# Side-chain substitutions in a nanobody directed at a BppU N-terminal domain-containing protein

The starting design is a nanobody of 115 residues, modelled with all three of its complementarity-determining regions (CDRs) against the strands and loops of a bacterial BppU N-terminal domain-containing protein.

Target sequence: MLKFTIKRGDTSPALRFALLPDSVSLAGAAVRFQMRARGGDTLIDRPADIQNLFEPAVVAHLWAQGDTETTGRYEAEFRVTYLDGSTETFPNLGFIEVFVTEDVPGLSG

Starting nanobody: QLQLVESGGGLVQAGGSMRLSCAASRNIDNYAMGWHRQAPGKQRELVAKIGNIRTYYADSVKGRFTISRDNTKNTVYLQMNSLKVEDTAVYYCAAINYFRAERYWGQGTQVTVSS

The predicted pose of the binder on its target:
Amino acid sequence: MLKFTIKRGDTSPALRFALLPDSVSLAGAAVRFQMRARGGDTLIDRPADIQNLFEPAVVAHLWAQGDTETTGRYEAEFRVTYLDGSTETFPNLGFIEVFVTEDVPGLSG
Amino acid sequence: QLQLVESGGGLVQAGGSMRLSCAASRNIDNYAMGWHRQAPGKQRELVAKIGNIRTYYADSVKGRFTISRDNTKNTVYLQMNSLKVEDTAVYYCAAINYFRAERYWGQGTQVTVSS
Repeated sequence: MLKFTIKRGDTSPALRFALLPDSVSLAGAAVRFQMRARGGDTLIDRPADIQNLFEPAVVAHLWAQGDTETTGRYEAEFRVTYLDGSTETFPNLGFIEVFVTEDVPGLSG
Repeated sequence: QLQLVESGGGLVQAGGSMRLSCAASRNIDNYAMGWHRQAPGKQRELVAKIGNIRTYYADSVKGRFTISRDNTKNTVYLQMNSLKVEDTAVYYCAAINYFRAERYWGQGTQVTVSS
């Protein structure tokens, strides 16, 4: 349902995500990005970037070198720990489908 | 560019029902959708939102209005029951892309509730 695509080896664009439909505030919050291979173990579990605090709250995973080196289908989520210690996972139901696709051989340099 | 076109507005008696539709110009799978309204002399206010599954309603409409979406038809609906004169407004469809966080608005449809 929610689908994001990036070419193998690319570190742009960031996986930017609006925390919808709820009206949440990320003031004082911590956010983690978690991604796993479909049917597999967690491959990425790192702090997410907070790009907007509210209306809507916007977070991002900034791809590090190596994050997109293996093609395939992945499932990703953002986990928020609010100032009061409560937690919430976005999307609230399901996950972000992340597709790491093959580049054209000989054109990726 | 996402284009949104509202329809279904008009004149209705208090206590009556009306269904608004919002047709999107492209697939809405990656969008949170919503309805806002603006009464004369008032600021635009949220009425209802729908994400991939989860819904949210303003207190003033909870229990009377139902938002739904049909992604196969790229359409969002607002079923309005037990209408009150206070519901009189221009109703706007809104969309926001989950990944780009860009917001889009329709042109609005007038709903007039007569006593």

Residues are numbered sequentially along each chain, without an antibody numbering scheme. In CDR1, N30 meets target L2 and K3, and A32 touches target L20. In CDR2, K49 engages target P21 and S23, I53 rests on target L93, and R54 reaches target P21, D22, E88 and N92. In CDR3, I96 lies against target L20 and P56, while Y98, F99 and R100 run alongside target residues 15 to 18.

The structures, and every gain, loss or unchanged result described here, are computational estimates rather than measurements. Each trial is compared with the parent sequence, meaning the best design up to that point, and only substitutions that rank higher are carried forward.

## N30V and K49W

Combining N30V in CDR1 with K49W in CDR2 lowers predicted affinity. In the parent, N30 hydrogen-bonds to the backbone of target K3, and K49 to target S23 and the backbone of target P21. Hydrophobic replacements may disrupt these bonds, but the variant cannot be placed reliably, and neither substitution can be blamed alone.

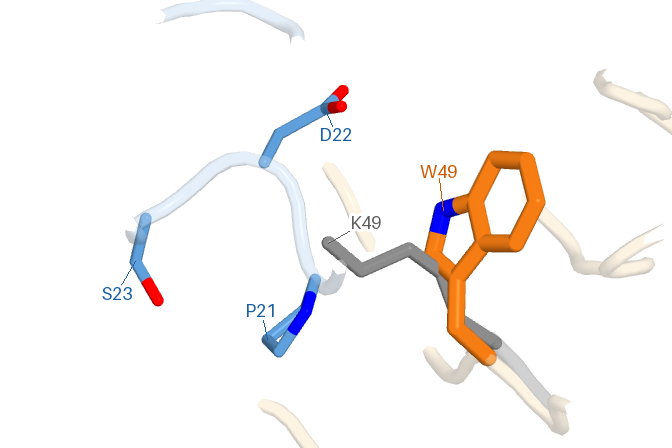
K49W is shown near target P21, D22 and S23, with the old side chain gray, the new one orange and target residues blue. Throughout, dashed lines are the polar contacts of just the one model drawn; the text follows the consensus of the predictions, so the two can differ.

## N30W and R54E

With N30W in CDR1 and R54E in CDR2, the design ranks far lower. R54 forms salt bridges with target D22 and E88, which a glutamate would be expected to repel. Tryptophan might also crowd target L2, although the binding mode is uncertain and the two effects cannot be separated.

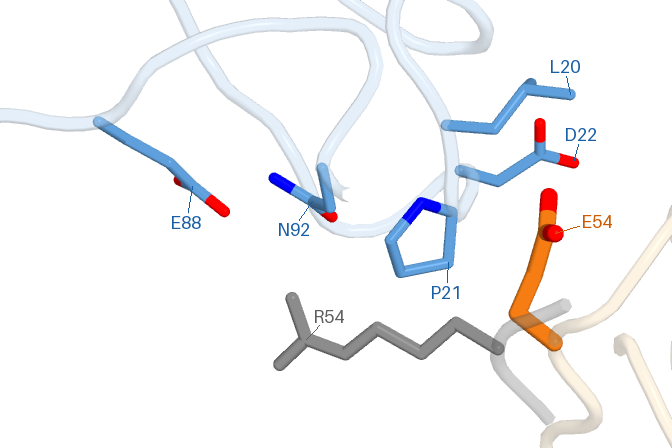
R54E is shown with target D22, E88 and N92.

## A32W

A32W in CDR1 is predicted to impair binding severely. The alanine methyl group sits against target L20. No dependable complex emerges with tryptophan, possibly because the space is too shallow for its ring system.

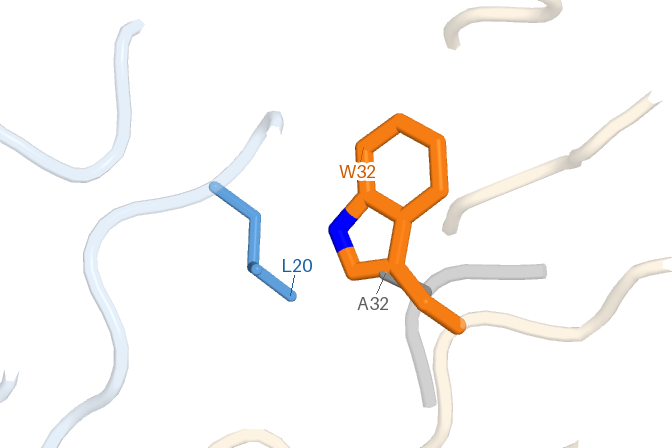
A32W is shown beside target L20.

## F99D

The CDR3 substitution F99D gives a much poorer predicted binder. F99 nestles among target L2, K3, F4, L15, F17 and I96, a largely hydrophobic pocket. Aspartate would probably leave it underfilled and bring in a charge that is costly to bury, and the variant finds no convincing position on the target.

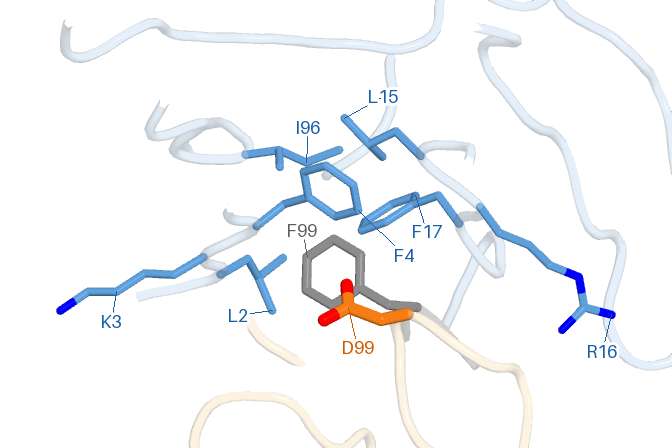
F99D, laid onto the parent's pose, is shown among target L2, F4, L15, F17 and I96.

## A101Q

Predicted affinity is lower with A101Q in CDR3. The alanine only grazes target R16, A18 and V58, so there is little contact to lose. A long polar side chain may fit poorly there, but its placement is too uncertain to confirm this.

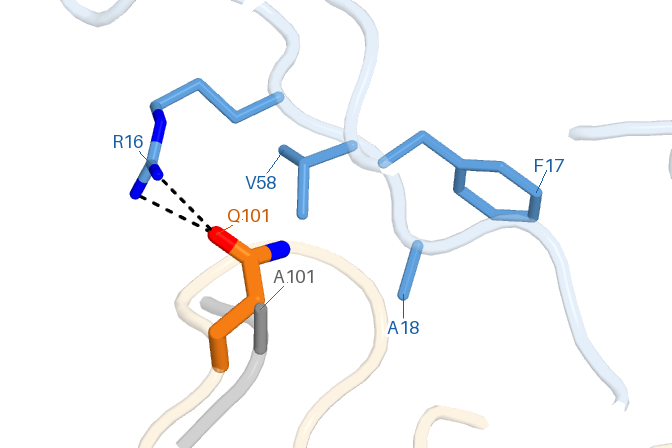
A101Q is shown near target R16, A18 and V58.

## K49D

K49D in CDR2 leaves predicted affinity essentially unchanged, and the parent keeps its lysine. Aspartate still touches target P21 but loses the hydrogen bonds to that residue and to target S23. Meanwhile, target D22 exchanges its salt bridge with binder R54 for one with binder R103. The lysine's hydrogen bonds thus appear dispensable, or else the rearrangement compensates for them.

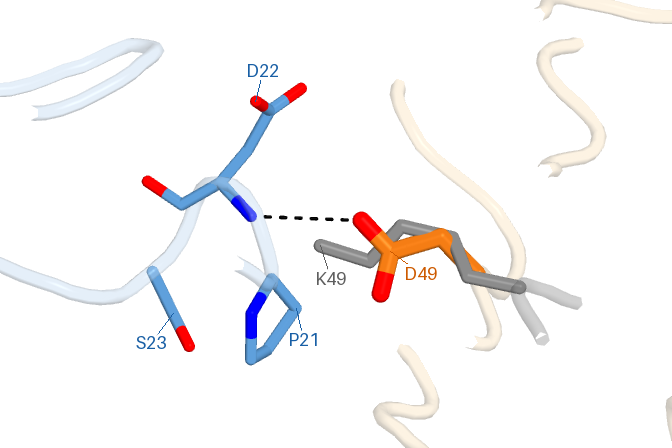
K49D is shown with target P21, D22 and S23.

## F99I

The F99I variant ranks far below the parent sequence, and its CDR3 contacts cannot be assigned with confidence. Since isoleucine is also nonpolar, hydrophobicity alone seems insufficient. The pocket lined by target F4 and F17 probably favors the reach and flat shape of an aromatic ring.

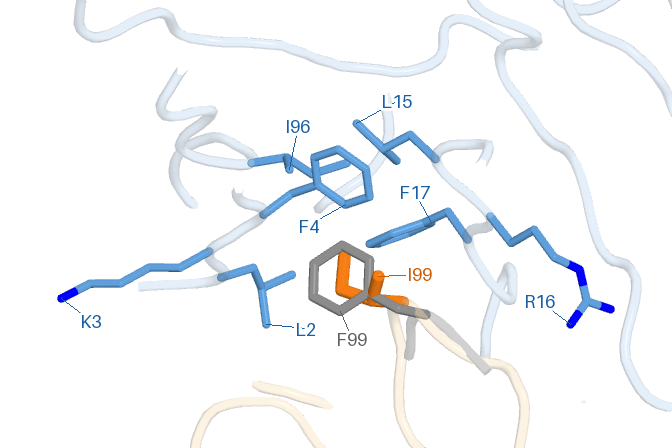
F99I is shown among target L2, F4, L15, F17 and I96.

## N52L

N52L in CDR2 is predicted to improve binding and enters the parent sequence. Whereas asparagine merely brushes target L93, leucine settles against both L2 and L93 of the target. The gain plausibly comes from covering these nonpolar side chains with a hydrocarbon group in place of an amide.

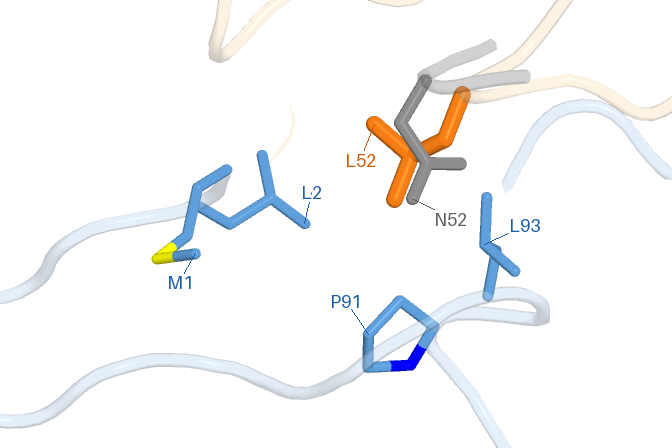
N52L is shown near target M1, L2, P91 and L93.

## I96F

On the new parent, the CDR3 substitution I96F ranks lower. Phenylalanine keeps the isoleucine's contact with target L20 and adds target A18 and P56. Elsewhere, N30 trades its contact with target L2 for a hydrogen bond to target K3, A32 leaves target L20, and K49 loses its hydrogen bond to target P21. The ring may therefore gain its contacts by displacing neighboring loops.

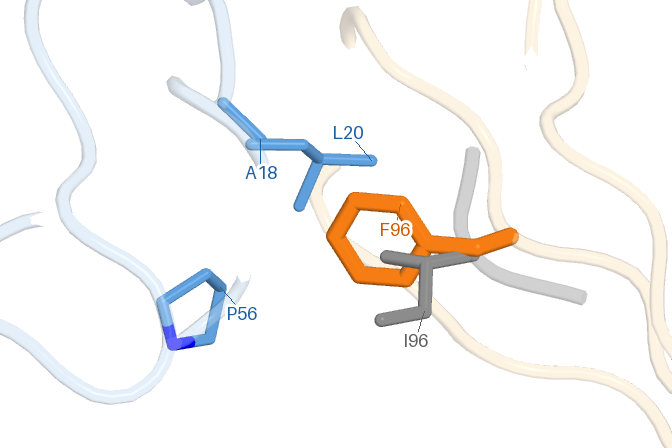
Binder I96F is shown with target A18, L20 and P56.

## F99P

Predicted affinity is much lower with F99P in CDR3, and no reliable bound arrangement is found. Proline is unlikely to fill the phenylalanine's pocket, and its constrained backbone may also distort the loop.

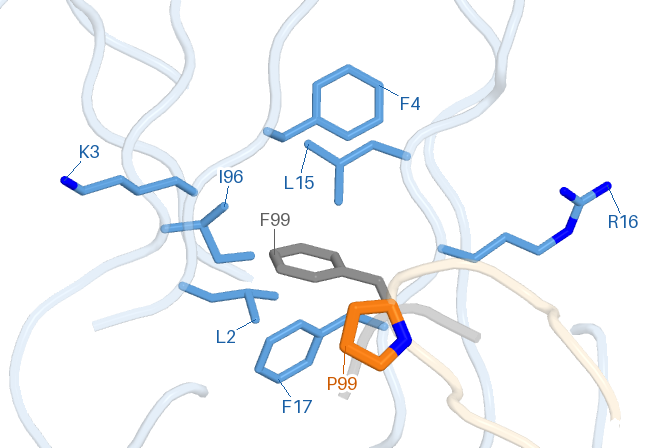
F99P is shown among target L2, F4, L15, F17 and I96.

## Y98A

Y98A, also in CDR3, makes a far poorer predicted binder. Y98 lies across target L2, F17 and L20, and its backbone hydrogen-bonds to that of target A18. Alanine could in principle keep the backbone bond, so the missing ring is the likelier cause, though the variant's position is unresolved.

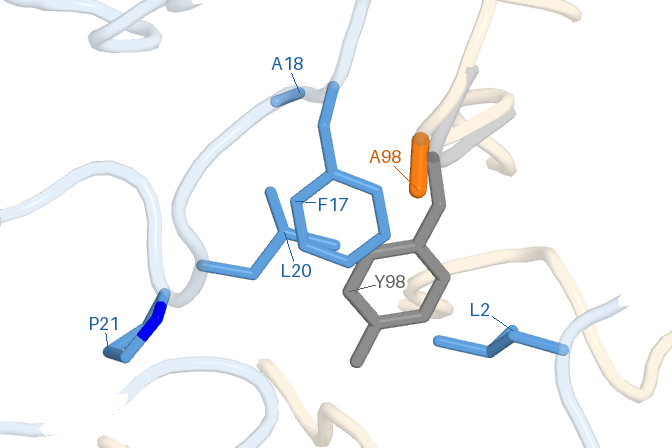
Y98A is shown with target L2, F17, A18 and L20.

## R54H and F99D

Together, R54H in CDR2 and F99D in CDR3 are predicted to impair binding greatly, leaving no trustworthy model of the complex. The pair removes both the arginine bridging target D22 and E88 and the ring in the hydrophobic pocket. Because F99D alone is already very damaging, this trial says little about histidine.

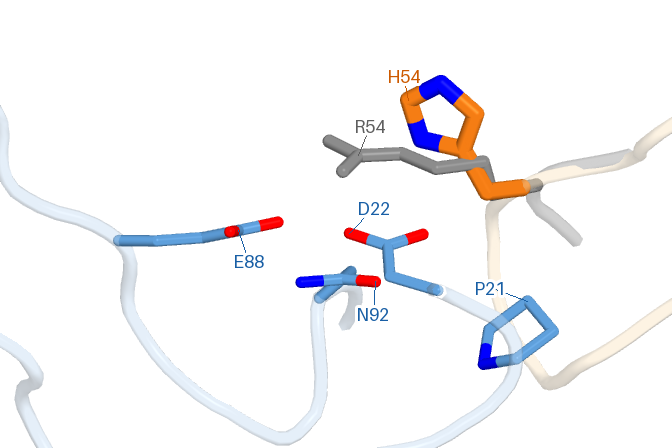
R54H, laid onto the parent's pose, is shown near target D22, E88 and N92.

## R54N

The single CDR2 substitution R54N ranks much lower. Arginine pairs with target D22 and E88 and leans on target N92, whereas asparagine holds no consistent contact. A32 also parts from target L20, and K49 from target P21. New contacts of binder I96 with target P56, and of R103 with target D22, apparently do not make up the loss.

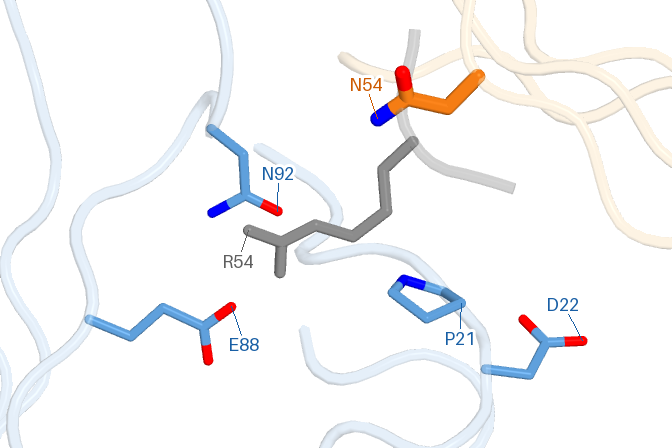
R54N is shown with target P21, D22, E88 and N92.

## R54S

With R54S, predicted affinity is far lower and the binding mode is unclear. Serine, like asparagine, is short and neutral, which suggests that polarity cannot replace the length and positive charge of arginine beside target D22 and E88.

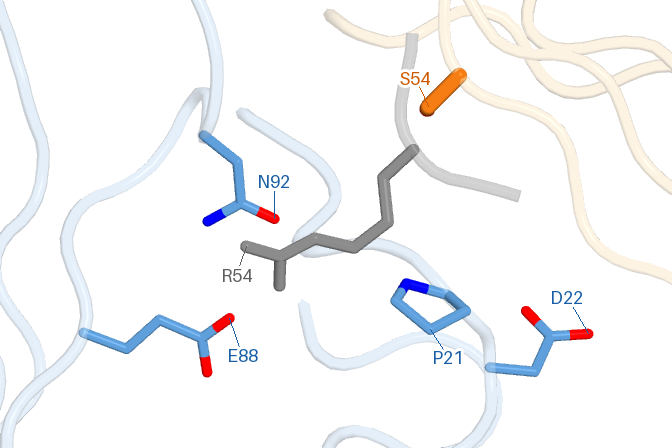
R54S is shown near target P21, D22, E88 and N92.

## A32L

A32L in CDR1 yields a much poorer predicted binder, without a well-defined interface. Leucine is chemically suited to target L20, which the alanine touches. Taken with A32W, the result therefore points to a limit on size at this position.

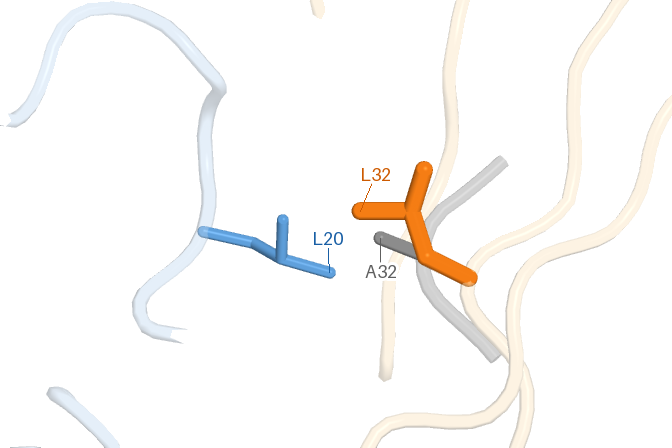
A32L is shown beside target L20.

## A101V

Predicted affinity is higher with A101V in CDR3, which joins N52L in the parent sequence. Valine turns the alanine's marginal contacts with target A18, P56 and V58 into close packing, and N30 gains a hydrogen bond to the backbone of target K3. A compact nonpolar group seems to suit this patch better than the glutamine tried earlier.

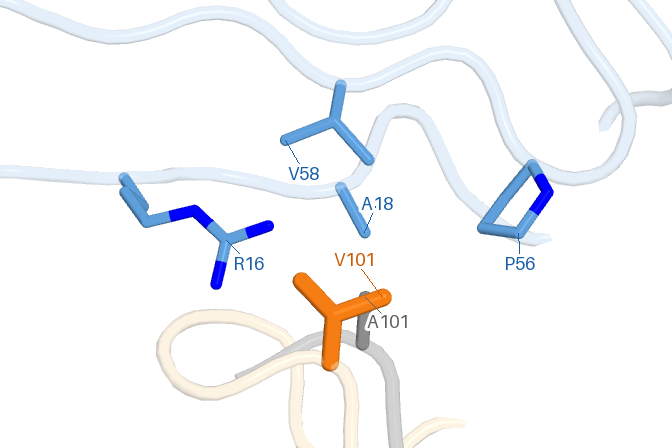
A101V is shown with target R16, A18, P56 and V58.

## G51I and I53L

The CDR2 pair G51I and I53L ranks higher, and both are carried forward. Glycine scarcely reaches target P21, but I51 covers target L20 and P21, while L53 keeps the existing contact with target L93. In addition, L52 now meets target P91, and R103 forms a salt bridge with target D22. Against this, N30 leaves target L2, A32 leaves target L20, and K49 loses its hydrogen bond to target P21. The new hydrophobic packing may explain the gain, but neither substitution is tested alone.

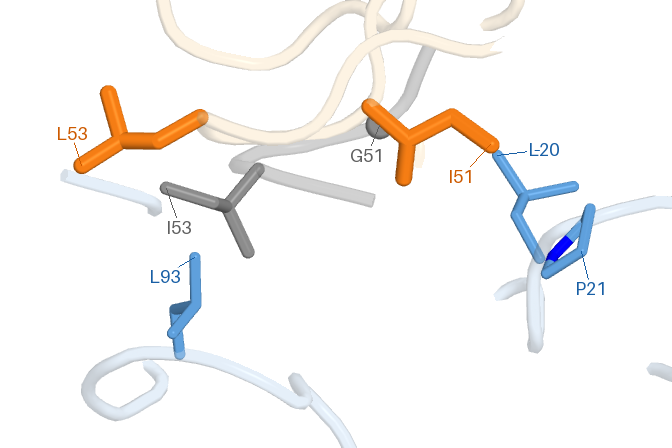
G51I and I53L are shown with target L20, P21 and L93.

## V101I

V101I in CDR3 ranks about level with the parent sequence, so valine stays. Isoleucine retains the contacts with target A18 and V58 and adds target F17, while the hydrogen bond from the R100 backbone to target R16 disappears. These changes may roughly cancel.

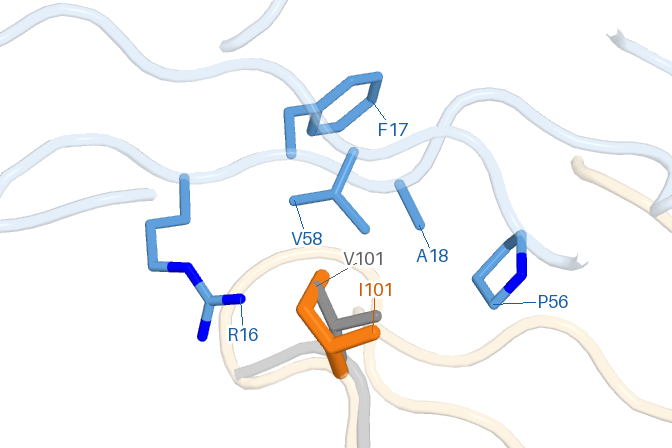
V101I is shown near target R16, F17, A18 and V58.

## V101S

V101S is predicted to impair binding. Serine gives up the valine's packing against target A18 and V58 and only skims target R16, and L52 loses contact with target L93. This is consistent with a preference for a nonpolar side chain at binder position 101.

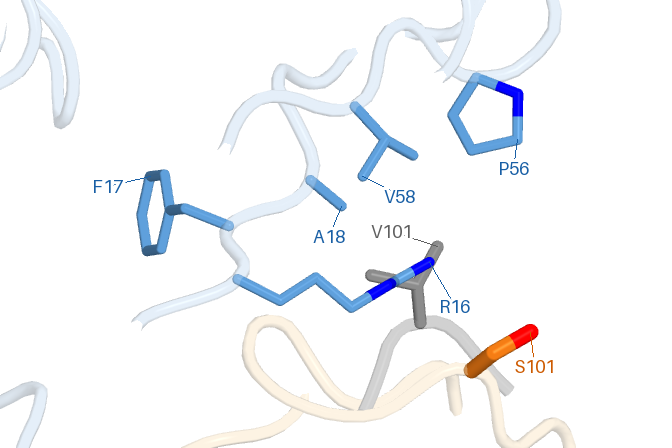
V101S is shown near target R16, A18 and V58.

## The final design and the preferences of the target

The best design carries G51I, N52L, I53L and A101V. It ranks far higher than the starting nanobody, and its interface is predicted with confidence.

Final sequence: QLQLVESGGGLVQAGGSMRLSCAASRNIDNYAMGWHRQAPGKQRELVAKIILLRTYYADSVKGRFTISRDNTKNTVYLQMNSLKVEDTAVYYCAAINYFRVERYWGQGTQVTVSS

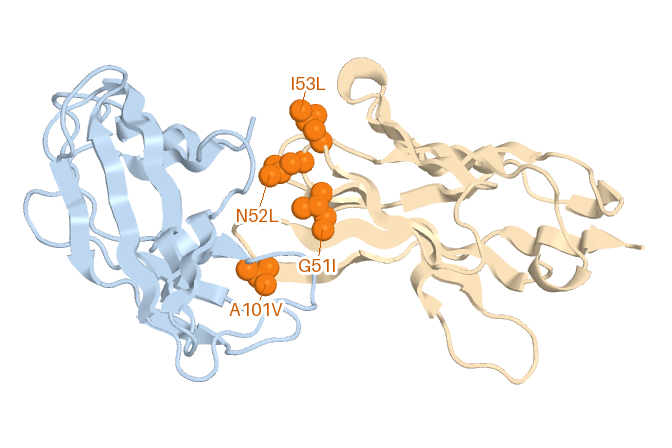
The final complex is shown with the target pale blue, the binder pale orange and the side chains that differ from the start as orange spheres.

The predictions favor a binder whose CDR3 presents aromatic rings at positions 98 and 99 to the hydrophobic surface around target L2, F4, F17 and L20. They also favor valine or isoleucine at position 101, against target A18 and V58. In CDR2, leucine is preferred at position 52, next to target L2 and L93, and I51 and L53 are supported as a pair. Arginine is best retained at position 54, although in the final model it only rests on target N92, with binder R103 supplying the salt bridge to target D22.

The same predictions argue against replacing either aromatic ring with a nonaromatic residue, placing short neutral side chains at binder position 54 or polar ones at 101, and adding bulk at 32 or 96. Position 49 tolerates aspartate. Overall, added hydrophobic surface is favored where the binder falls just short of a nonpolar patch on the target, and disfavored where a larger side chain would intrude on an existing contact.